# Nanobody mutations against an Acinetobacter surface-adhesin E family protein

The target is a surface-adhesin E family protein from Acinetobacter.

Target sequence: MKAFILTIGFITSNLCYAADWKLVAESTDDVRTYLDIETLNYHSNDNSVSVWSKVNNIKEQLDSGVVTEYKTLDYYFCSSRTSTTVKGIAYDKQGNILETSDSTIGPSNIVPGSVEDTVFNYVCKNPKFGINTQMLKDDLIEES

Starting nanobody, numbered sequentially: EVQLVESGGGLVQAGGSLRLSCVASGITIKNHQMAWYRQPPGNERDWVATIDGEFTYYADSVKGRFTVSRDNAKNTLYLQMNSLEPEDTATYYCWDKFLLIWGQGTLVTVSS

In silico complex, binder last:
């Protein structure tokens, strides 16, 4: 019997499910904000893009445990340049969910230079997801 | 058991100042994106100011008059309101983005 080939293949197969997190902000305390590119979802009914974000490299005590990561589901409205957060999840270092939250706050204006502004420019101007964004740009450019 | 509790509202004459407090319990707010909103009587809830790490952001209507800050040792968010105008009359709420929780609100009334 020559080999343990199945062991390596099995390990490699499990690693293929890793999320594609893109770093979008880092604070002076090394708190990091990421965007999960694989969760970008375009909604044609209101010209919005939804995406999961995470904030990690934290250590915060809740009654339910020690939080090392928060994830939020955010909507970016490409026509109005507004955003809102609709879900929040707190995780411990083992990946257990400590808290979940839902919100229905209406969208608010995106502040220039904020983390939301960086994400807005990425998701609303990304050619892969921004067909409606490109059409809006073309309309604005041609309004002369 | 996570709670945000606002205080410091009241009646003040135009041109006056107030400082609102939002004390958090059951959560450490140090690294949270948090905001102040206000709801004028009979109107929708409007964004006022946001703090995210070291950065602060303000609605145009309050820029230069209001200051948001955070005291991590007291686990407390503040809104310093100067040069108050009757249009600032509202119930003021603090909000946490990560847990999507609101405080109960504190009423500010600015008399002319």
């Amino acid at each position: 019997m020559k080999a343990f080939i199945l062991t390596i293949g099995f390990i490699t197969s499990n690693l293929c499910y890793a999320a594609d997190w893109k770093l979008v902000a880092e604070s002076t305390d090394d708190v990091r904000t990421y965007l999960d590119i694989e969760t970008l979802n375009y909604h044609s009914n209101d010209n919005s893009v939804s995406v999961w974000s995470k904030v990690n490299n934290i250590k915060e005590q809740l009654d339910s445990g020690v939080v090392t990561e928060y994830k939020t589901l955010d909507y970016y409205f490409c026509s109005s340049r507004t955003s809102t957060t609709v879900k929040g999840i707190a995780y411990d270092k083992q990946g257990n969910i400590l808290e979940t939250s839902d919100s229905t706050i209406g969208p608010s204006n995106i502040v220039p230079g904020s983390v939301e502004d960086t994400v807005f420019n990425y998701v609303c101007k990304n050619p892969k997801f921004g067909i409606n964004t490109q059409m809006l740009k073309d309309d604005l450019i041609e309004e002369s | 058991e996570v709670q945000l509790v606002e205080s410091g509202g009241g009646l003040v004459q135009a041109g006056g100042s107030l400082r609102l407090s939002c004390v958090a319990s059951g959560i450490t707010i140090k690294n949270h994106q948090m905001a102040w909103y206000r709801q004028p009587p009979g109107n929708e809830r409007d964004w006022v100011a946001t703090i995210d790490g070291e950065f602060t952001y303000y609605a145009d209507s309050v820029k230069g008059r209001f200051t948001v800050s955070r005291d991590n040792a007291k686990n407390t968010l503040y809104l310093q309101m100067n040069s108050l105008e009757p249009e600032d009359t509202a119930t003021y709420y603090c909000w946490d983005k990560f847990l999507l929780i609101w405080g109960q609100g504190t009423l500010v009334t600015v008399s002319s």

All structures and binding effects described here are predicted by computation, and none is measured.

## Design 1: Q33R

Binder Q33, in CDR1, hydrogen-bonds to target E116. Mutating it to arginine is predicted to be damaging. The model cannot place the variant reliably, so contacts offer no explanation. Arginine complements glutamate in charge but may be too long here. The starting design remains the running best.

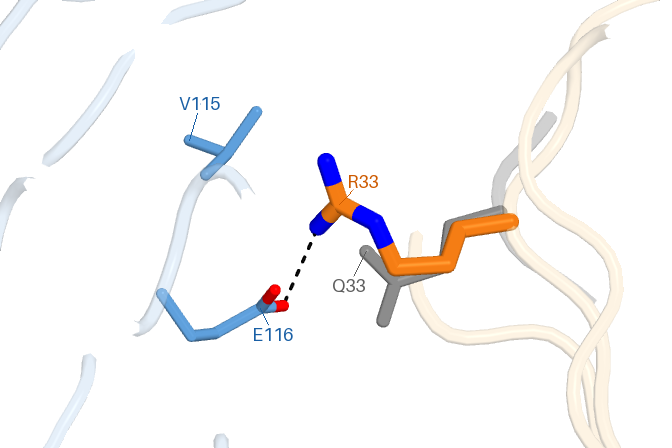
Q33R beside target V115 and E116, with the old side chain gray, the new one orange and target residues blue. Throughout, dashed lines are the polar contacts of just the one model drawn; only those that persist from model to model count as bonds in the text.

## Design 2: N31H+F98Y

In CDR1, N31 touches target V31, while F98 in CDR3 rests against target V55 and Y70. Predicted affinity is higher, and both mutations enter the running best. H31 keeps target V31 and adds D29 and I58, and Y98 retains the phenylalanine's partners. The histidine ring's broader contact may help, but neither mutation is tested alone.

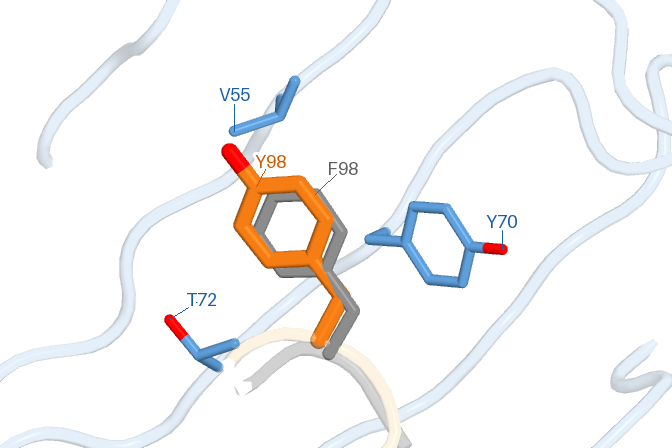
F98Y with target V55, Y70 and T72.

## Design 3: L99F

L99 in CDR3 lies against target Y70, and its backbone hydrogen-bonds to target S101. Phenylalanine is predicted to be tolerated, with no clear gain, and is not kept. F99 preserves both interactions and reaches target L62 and E99, but binder I27 loses its own contact with L62. These changes may cancel.

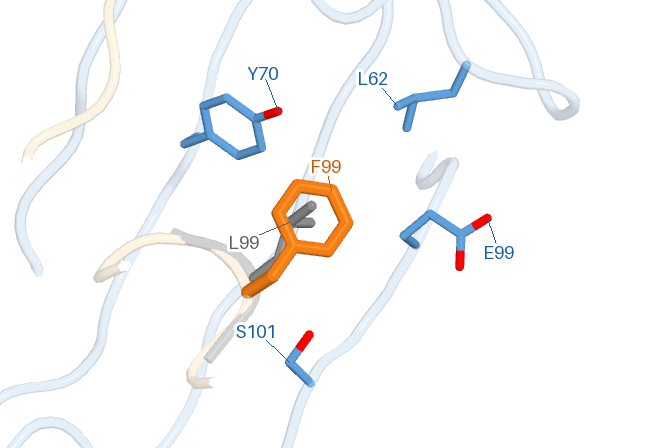
L99F among target L62, Y70, E99 and S101.

## Design 4: Y57F+L100F

Y57 in CDR2 contacts target V111, G113 and S114. L100 in CDR3 sits among target strand residues T85, K87, S101, D102 and S103. The pair is predicted to be severely damaging and is dropped. No dependable binding geometry emerges, leaving the lost hydroxyl at 57 and the added bulk at 100 as possible causes.

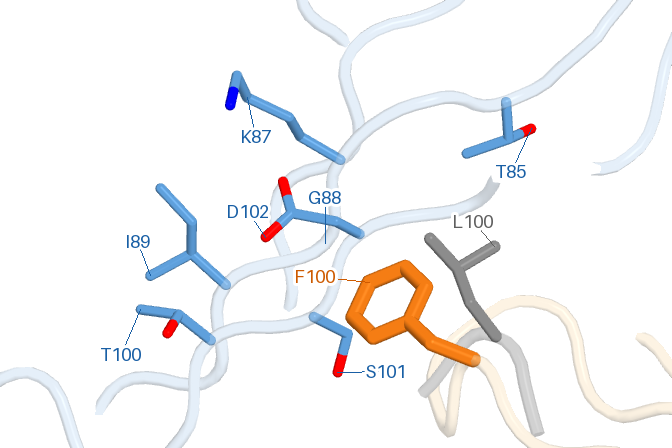
L100F laid onto the earlier design's pose, near target T85, K87, S101 and D102.

## Design 5: G26L+D52V

G26 in CDR1 only grazes target Q61 and L62, as D52 in CDR2 does target V115. Predicted affinity is far lower, so the running best stands. L26 merely brushes target Q61 to D63, and V52 has no stable partner. The contacts do not explain so large a loss, though either mutation might disturb its loop's shape.

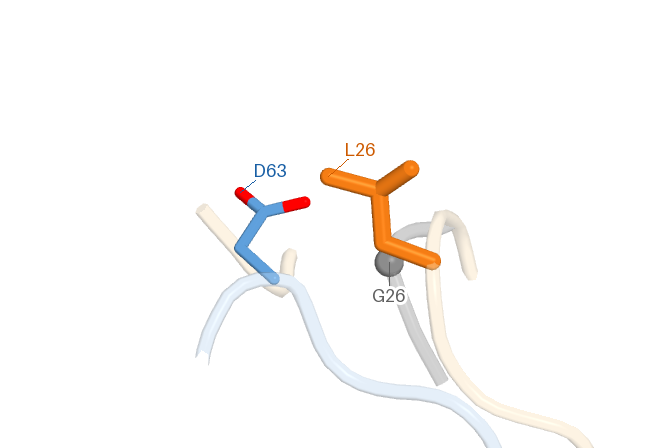
G26L next to target D63.

## Design 6: L100W

Tryptophan replaces the CDR3 leucine nestled against target T85, K87 and S101 to S103. This is predicted to be strongly damaging, and leucine stays. The modelled complex is too uncertain to assign contacts, but the rigid double ring may fit poorly where a smaller, branched side chain sits.

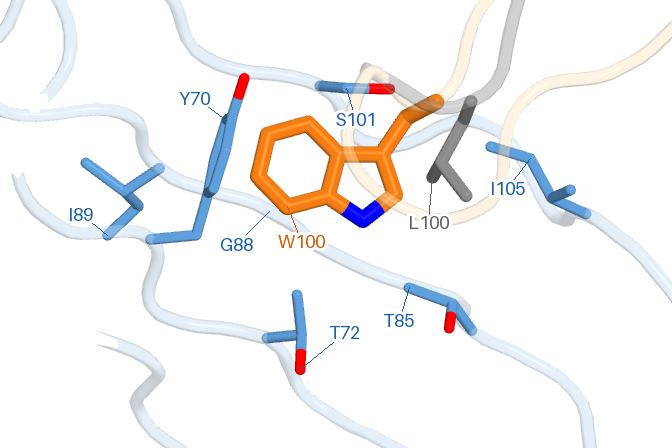
L100W with target residues including Y70, T72, T85 and S101.

## Design 7: Y58S

Y58 in CDR2 makes no lasting contact with the target. Serine is predicted to be advantageous and joins N31H+F98Y in the running best.

S58 also lacks a steady partner, but contacts shift elsewhere. Framework W47 moves from target V111 to S108 and N109, and binder T50 takes up V111. Binder H31 loses target I58, and binder H32 loses its hydrogen bond to target Y70. The benefit seems indirect, perhaps from a better seating against the target loop around V111.

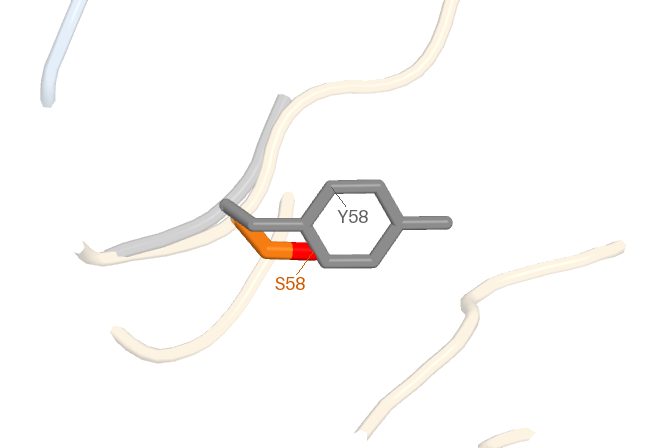
Y58S with the old binder laid onto the new pose and no target residue near enough to draw.

## Design 8: L100W

With S58 now present, binder L100 still contacts target T85, K87 and S101 to S103. Tryptophan again gives much lower predicted affinity and is discarded. W100 touches target T85, S101 and S103 but loses K87 and D102, and binder L99 loses its backbone hydrogen bond to S101. The large ring probably pushes CDR3 out of position.

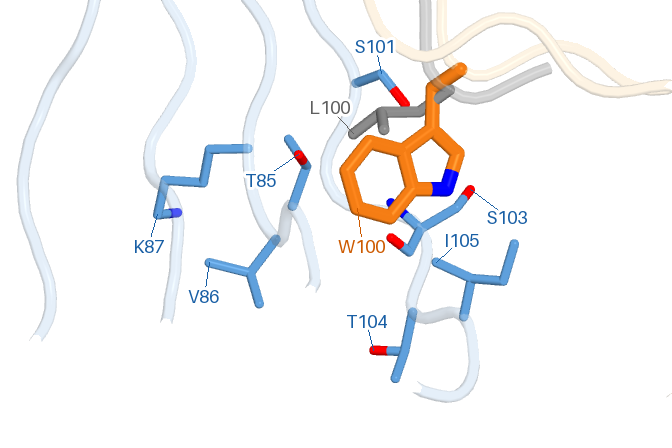
L100W near target T85, K87, S101 and S103.

## Design 9: K97E

K97 in CDR3 forms salt bridges with target D74 and E116 and lies along target T72 and T85. Reversing its charge is predicted to be highly damaging, so lysine is retained. The variant has no trustworthy placement. Glutamate would forfeit both bridges and face two acidic side chains, making repulsion a likely cause.

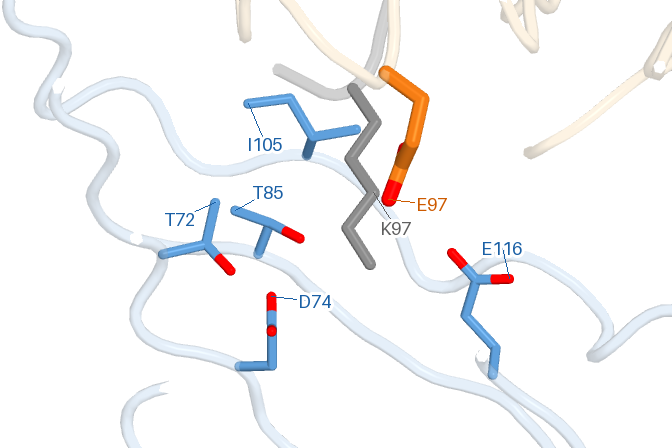
K97E with target T72, D74, T85 and E116.

## Design 10: D52G+Y98N

Binder D52 now rests on target S114, and binder Y98 covers target V55 and Y70. Predicted affinity falls steeply, and neither mutation is kept. The model settles on no convincing complex. Asparagine may be too small and polar for that hydrophobic patch, and glycine may loosen CDR2, but their effects cannot be separated.

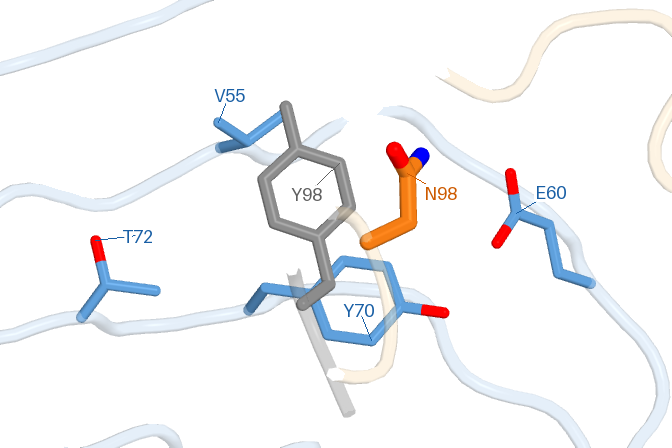
Y98N with target V55, E60, Y70 and T72.

## Design 11: L99Y

Binder L99 touches target Y70 and E99 and bonds to target S101 through its backbone. With tyrosine, predicted affinity is far lower, and the running best is unchanged. Y99 keeps these interactions, adds target L62 and hydrogen-bonds to Y70, so the contacts do not explain the drop. Since phenylalanine is tolerated in an earlier background, the cost may lie in accommodating the hydroxyl.

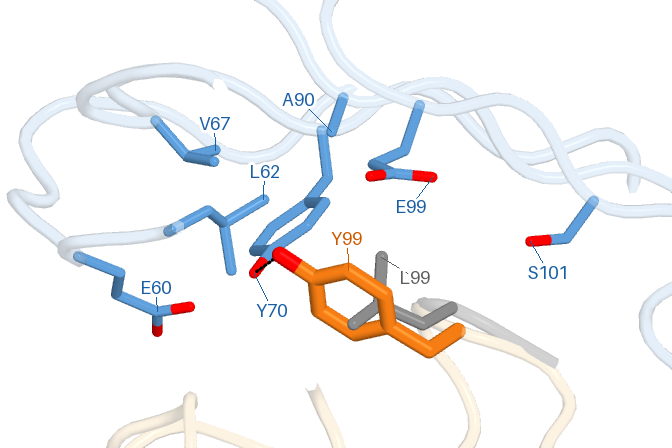
L99Y among target L62, Y70, E99 and S101.

## Design 12: Y98L+L100R

In CDR3, Y98 meets target V55 and Y70, while L100 meets target T85, K87 and S101 to S103. Together the mutations are predicted to be very damaging and are set aside. The binder's position is unresolved. Losing the aromatic ring, introducing a charge, or both could be responsible.

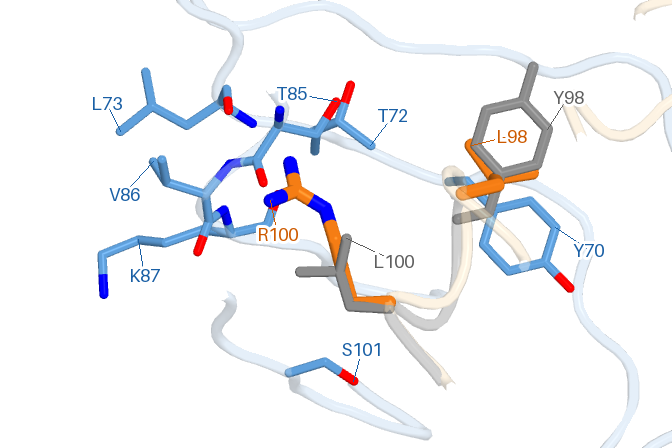
Y98L+L100R laid onto the earlier design's pose, near target Y70, T85, K87 and S101.

## Design 13: H32W

H32 in CDR1 hydrogen-bonds to target E60 and leans on target Y70. Predicted affinity is lower with tryptophan, so histidine stays. W32 contacts target I58 and Y70 but lacks the E60 bond. Among other shifts, binder K97 loses target T72, and binder D52 approaches the like-charged target E116. The new packing probably fails to repay these costs.

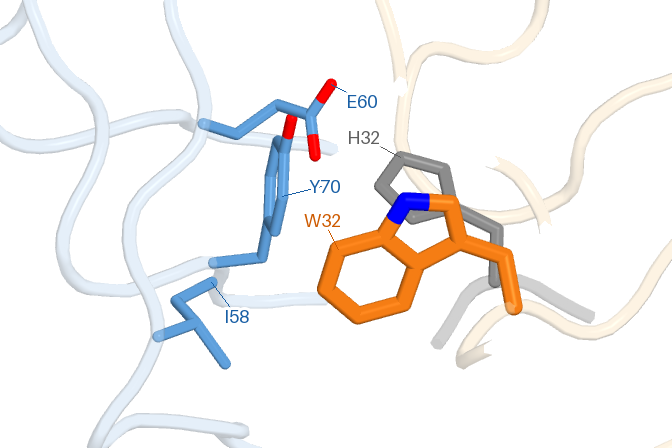
H32W beside target I58, E60 and Y70.

## Design 14: L100R

Arginine alone now replaces binder L100, which contacts target T85, K87 and S101 to S103. The mutation is predicted to be severely damaging and is not kept. R100 retains those partners, adds target V86 and hydrogen-bonds extensively to the target backbone, while binder K97 loses target T72. Burying a positive charge beside target K87 may cost more than the added bonds return.

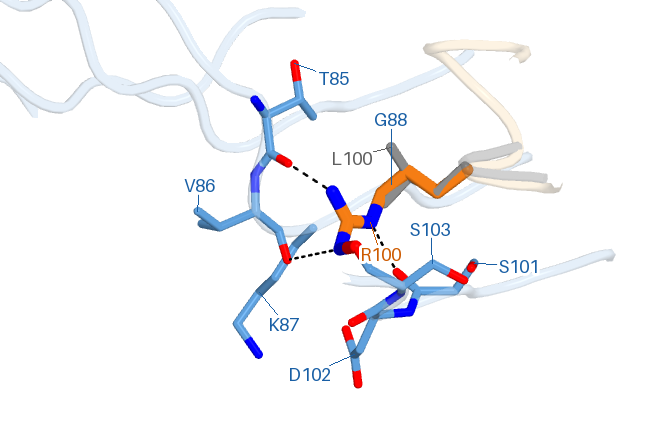
L100R with target T85 to G88 and S101 to S103.

## Design 15: Y57I

Binder Y57 now lies against target loop residues N109, V111 and P112. Isoleucine lowers predicted affinity, leaving the running best as it is. I57 touches the same residues, so the contacts give no clear reason. Its branched, wholly nonpolar side chain may suit this partly polar loop less well.

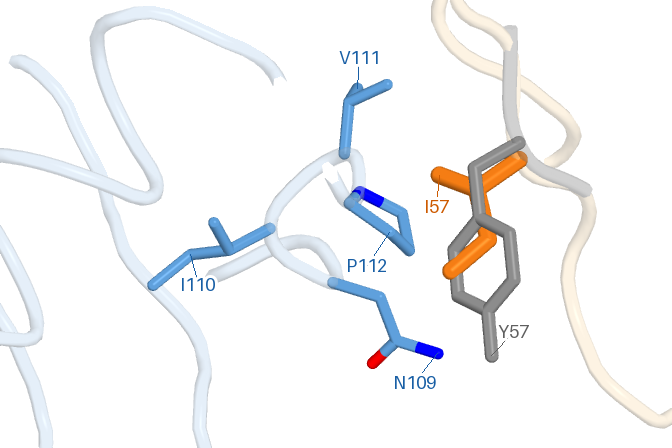
Y57I against target N109 to P112.

## Design 16: Y57D

Aspartate replaces the same CDR2 tyrosine, which contacts target N109, V111 and P112. The change is predicted to be advantageous and is carried into the running best. D57 hydrogen-bonds to target N109 while still touching V111 and P112, and framework Y37 gains a hydrogen bond to the backbone of target G106. A short polar side chain plausibly matches this loop better than a bulky one.

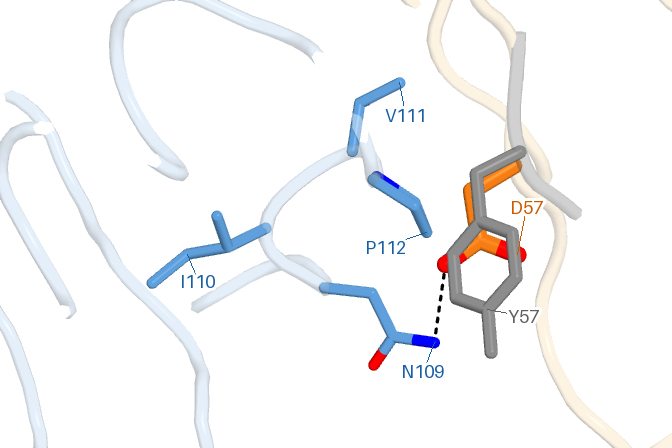
Y57D against target N109 to P112.

## Design 17: G26R

G26 in CDR1 makes only glancing contact with target Q61 and L62. Arginine is predicted to be tolerated, leaving modelled affinity about level, and is not adopted. R26 lies against target D63 and forms a salt bridge with it. At the interface's edge, competition from water may leave such a bridge worth little.

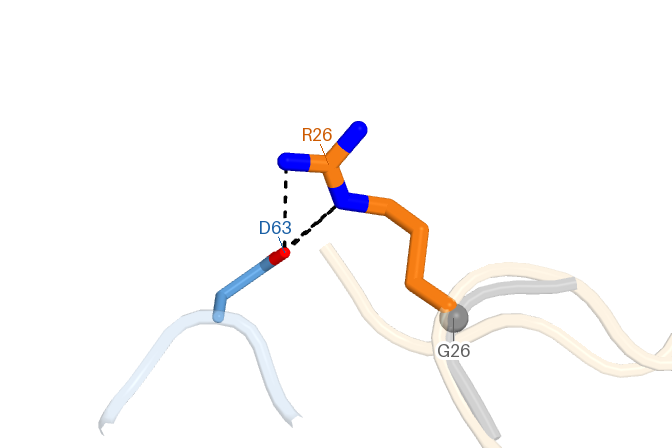
G26R next to target D63.

## Final design: N31H+Y57D+Y58S+F98Y

Design 16 is the overall best, with a confidently modelled interface and far higher predicted affinity than the starting nanobody.

Final sequence: EVQLVESGGGLVQAGGSLRLSCVASGITIKHHQMAWYRQPPGNERDWVATIDGEFTDSADSVKGRFTVSRDNAKNTLYLQMNSLEPEDTATYYCWDKYLLIWGQGTLVTVSS

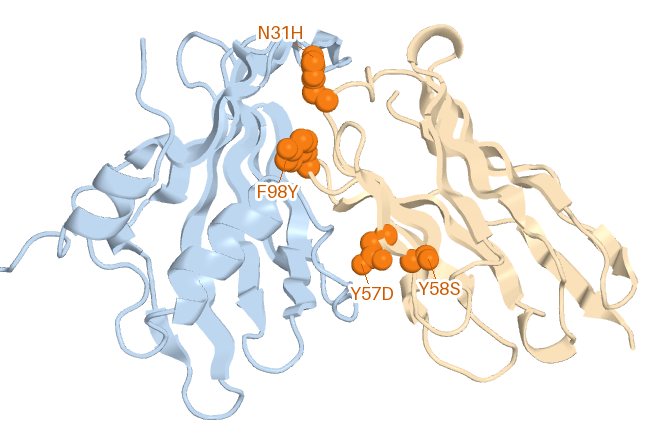
The whole final complex, with the target pale blue, the binder pale orange and side chains that differ from the start as orange spheres.

## What the predictions favor

CDR3 carries the core of the interface. The predictions favor lysine at binder position 97, facing target D74 and E116, and leucine at 100, against the strands bearing target T85 and S101. Position 99 accepts leucine or phenylalanine, with its backbone bonded to target S101. An aromatic ring at 98 appears to suit target V55 and Y70, although that position only changes in paired mutations.

In CDR1, the predictions favor histidine at 32, bonded to target E60, and histidine at 31 when paired with Y98. In CDR2, they favor aspartate at 57, bonded to target N109, and serine over tyrosine at 58. Binder D52 is prudent to keep, though never mutated alone. Binder Y37, W95 and W102 pack around target I105, and binder W47 covers target S108 and N109, but replacements there are untested.

The predictions disfavor a negative charge at binder position 97, tryptophan or arginine at 100, tyrosine at 99, tryptophan at 32, arginine at 33 and isoleucine at 57. Across these designs, matching local size and polarity appears to matter more than adding contacts.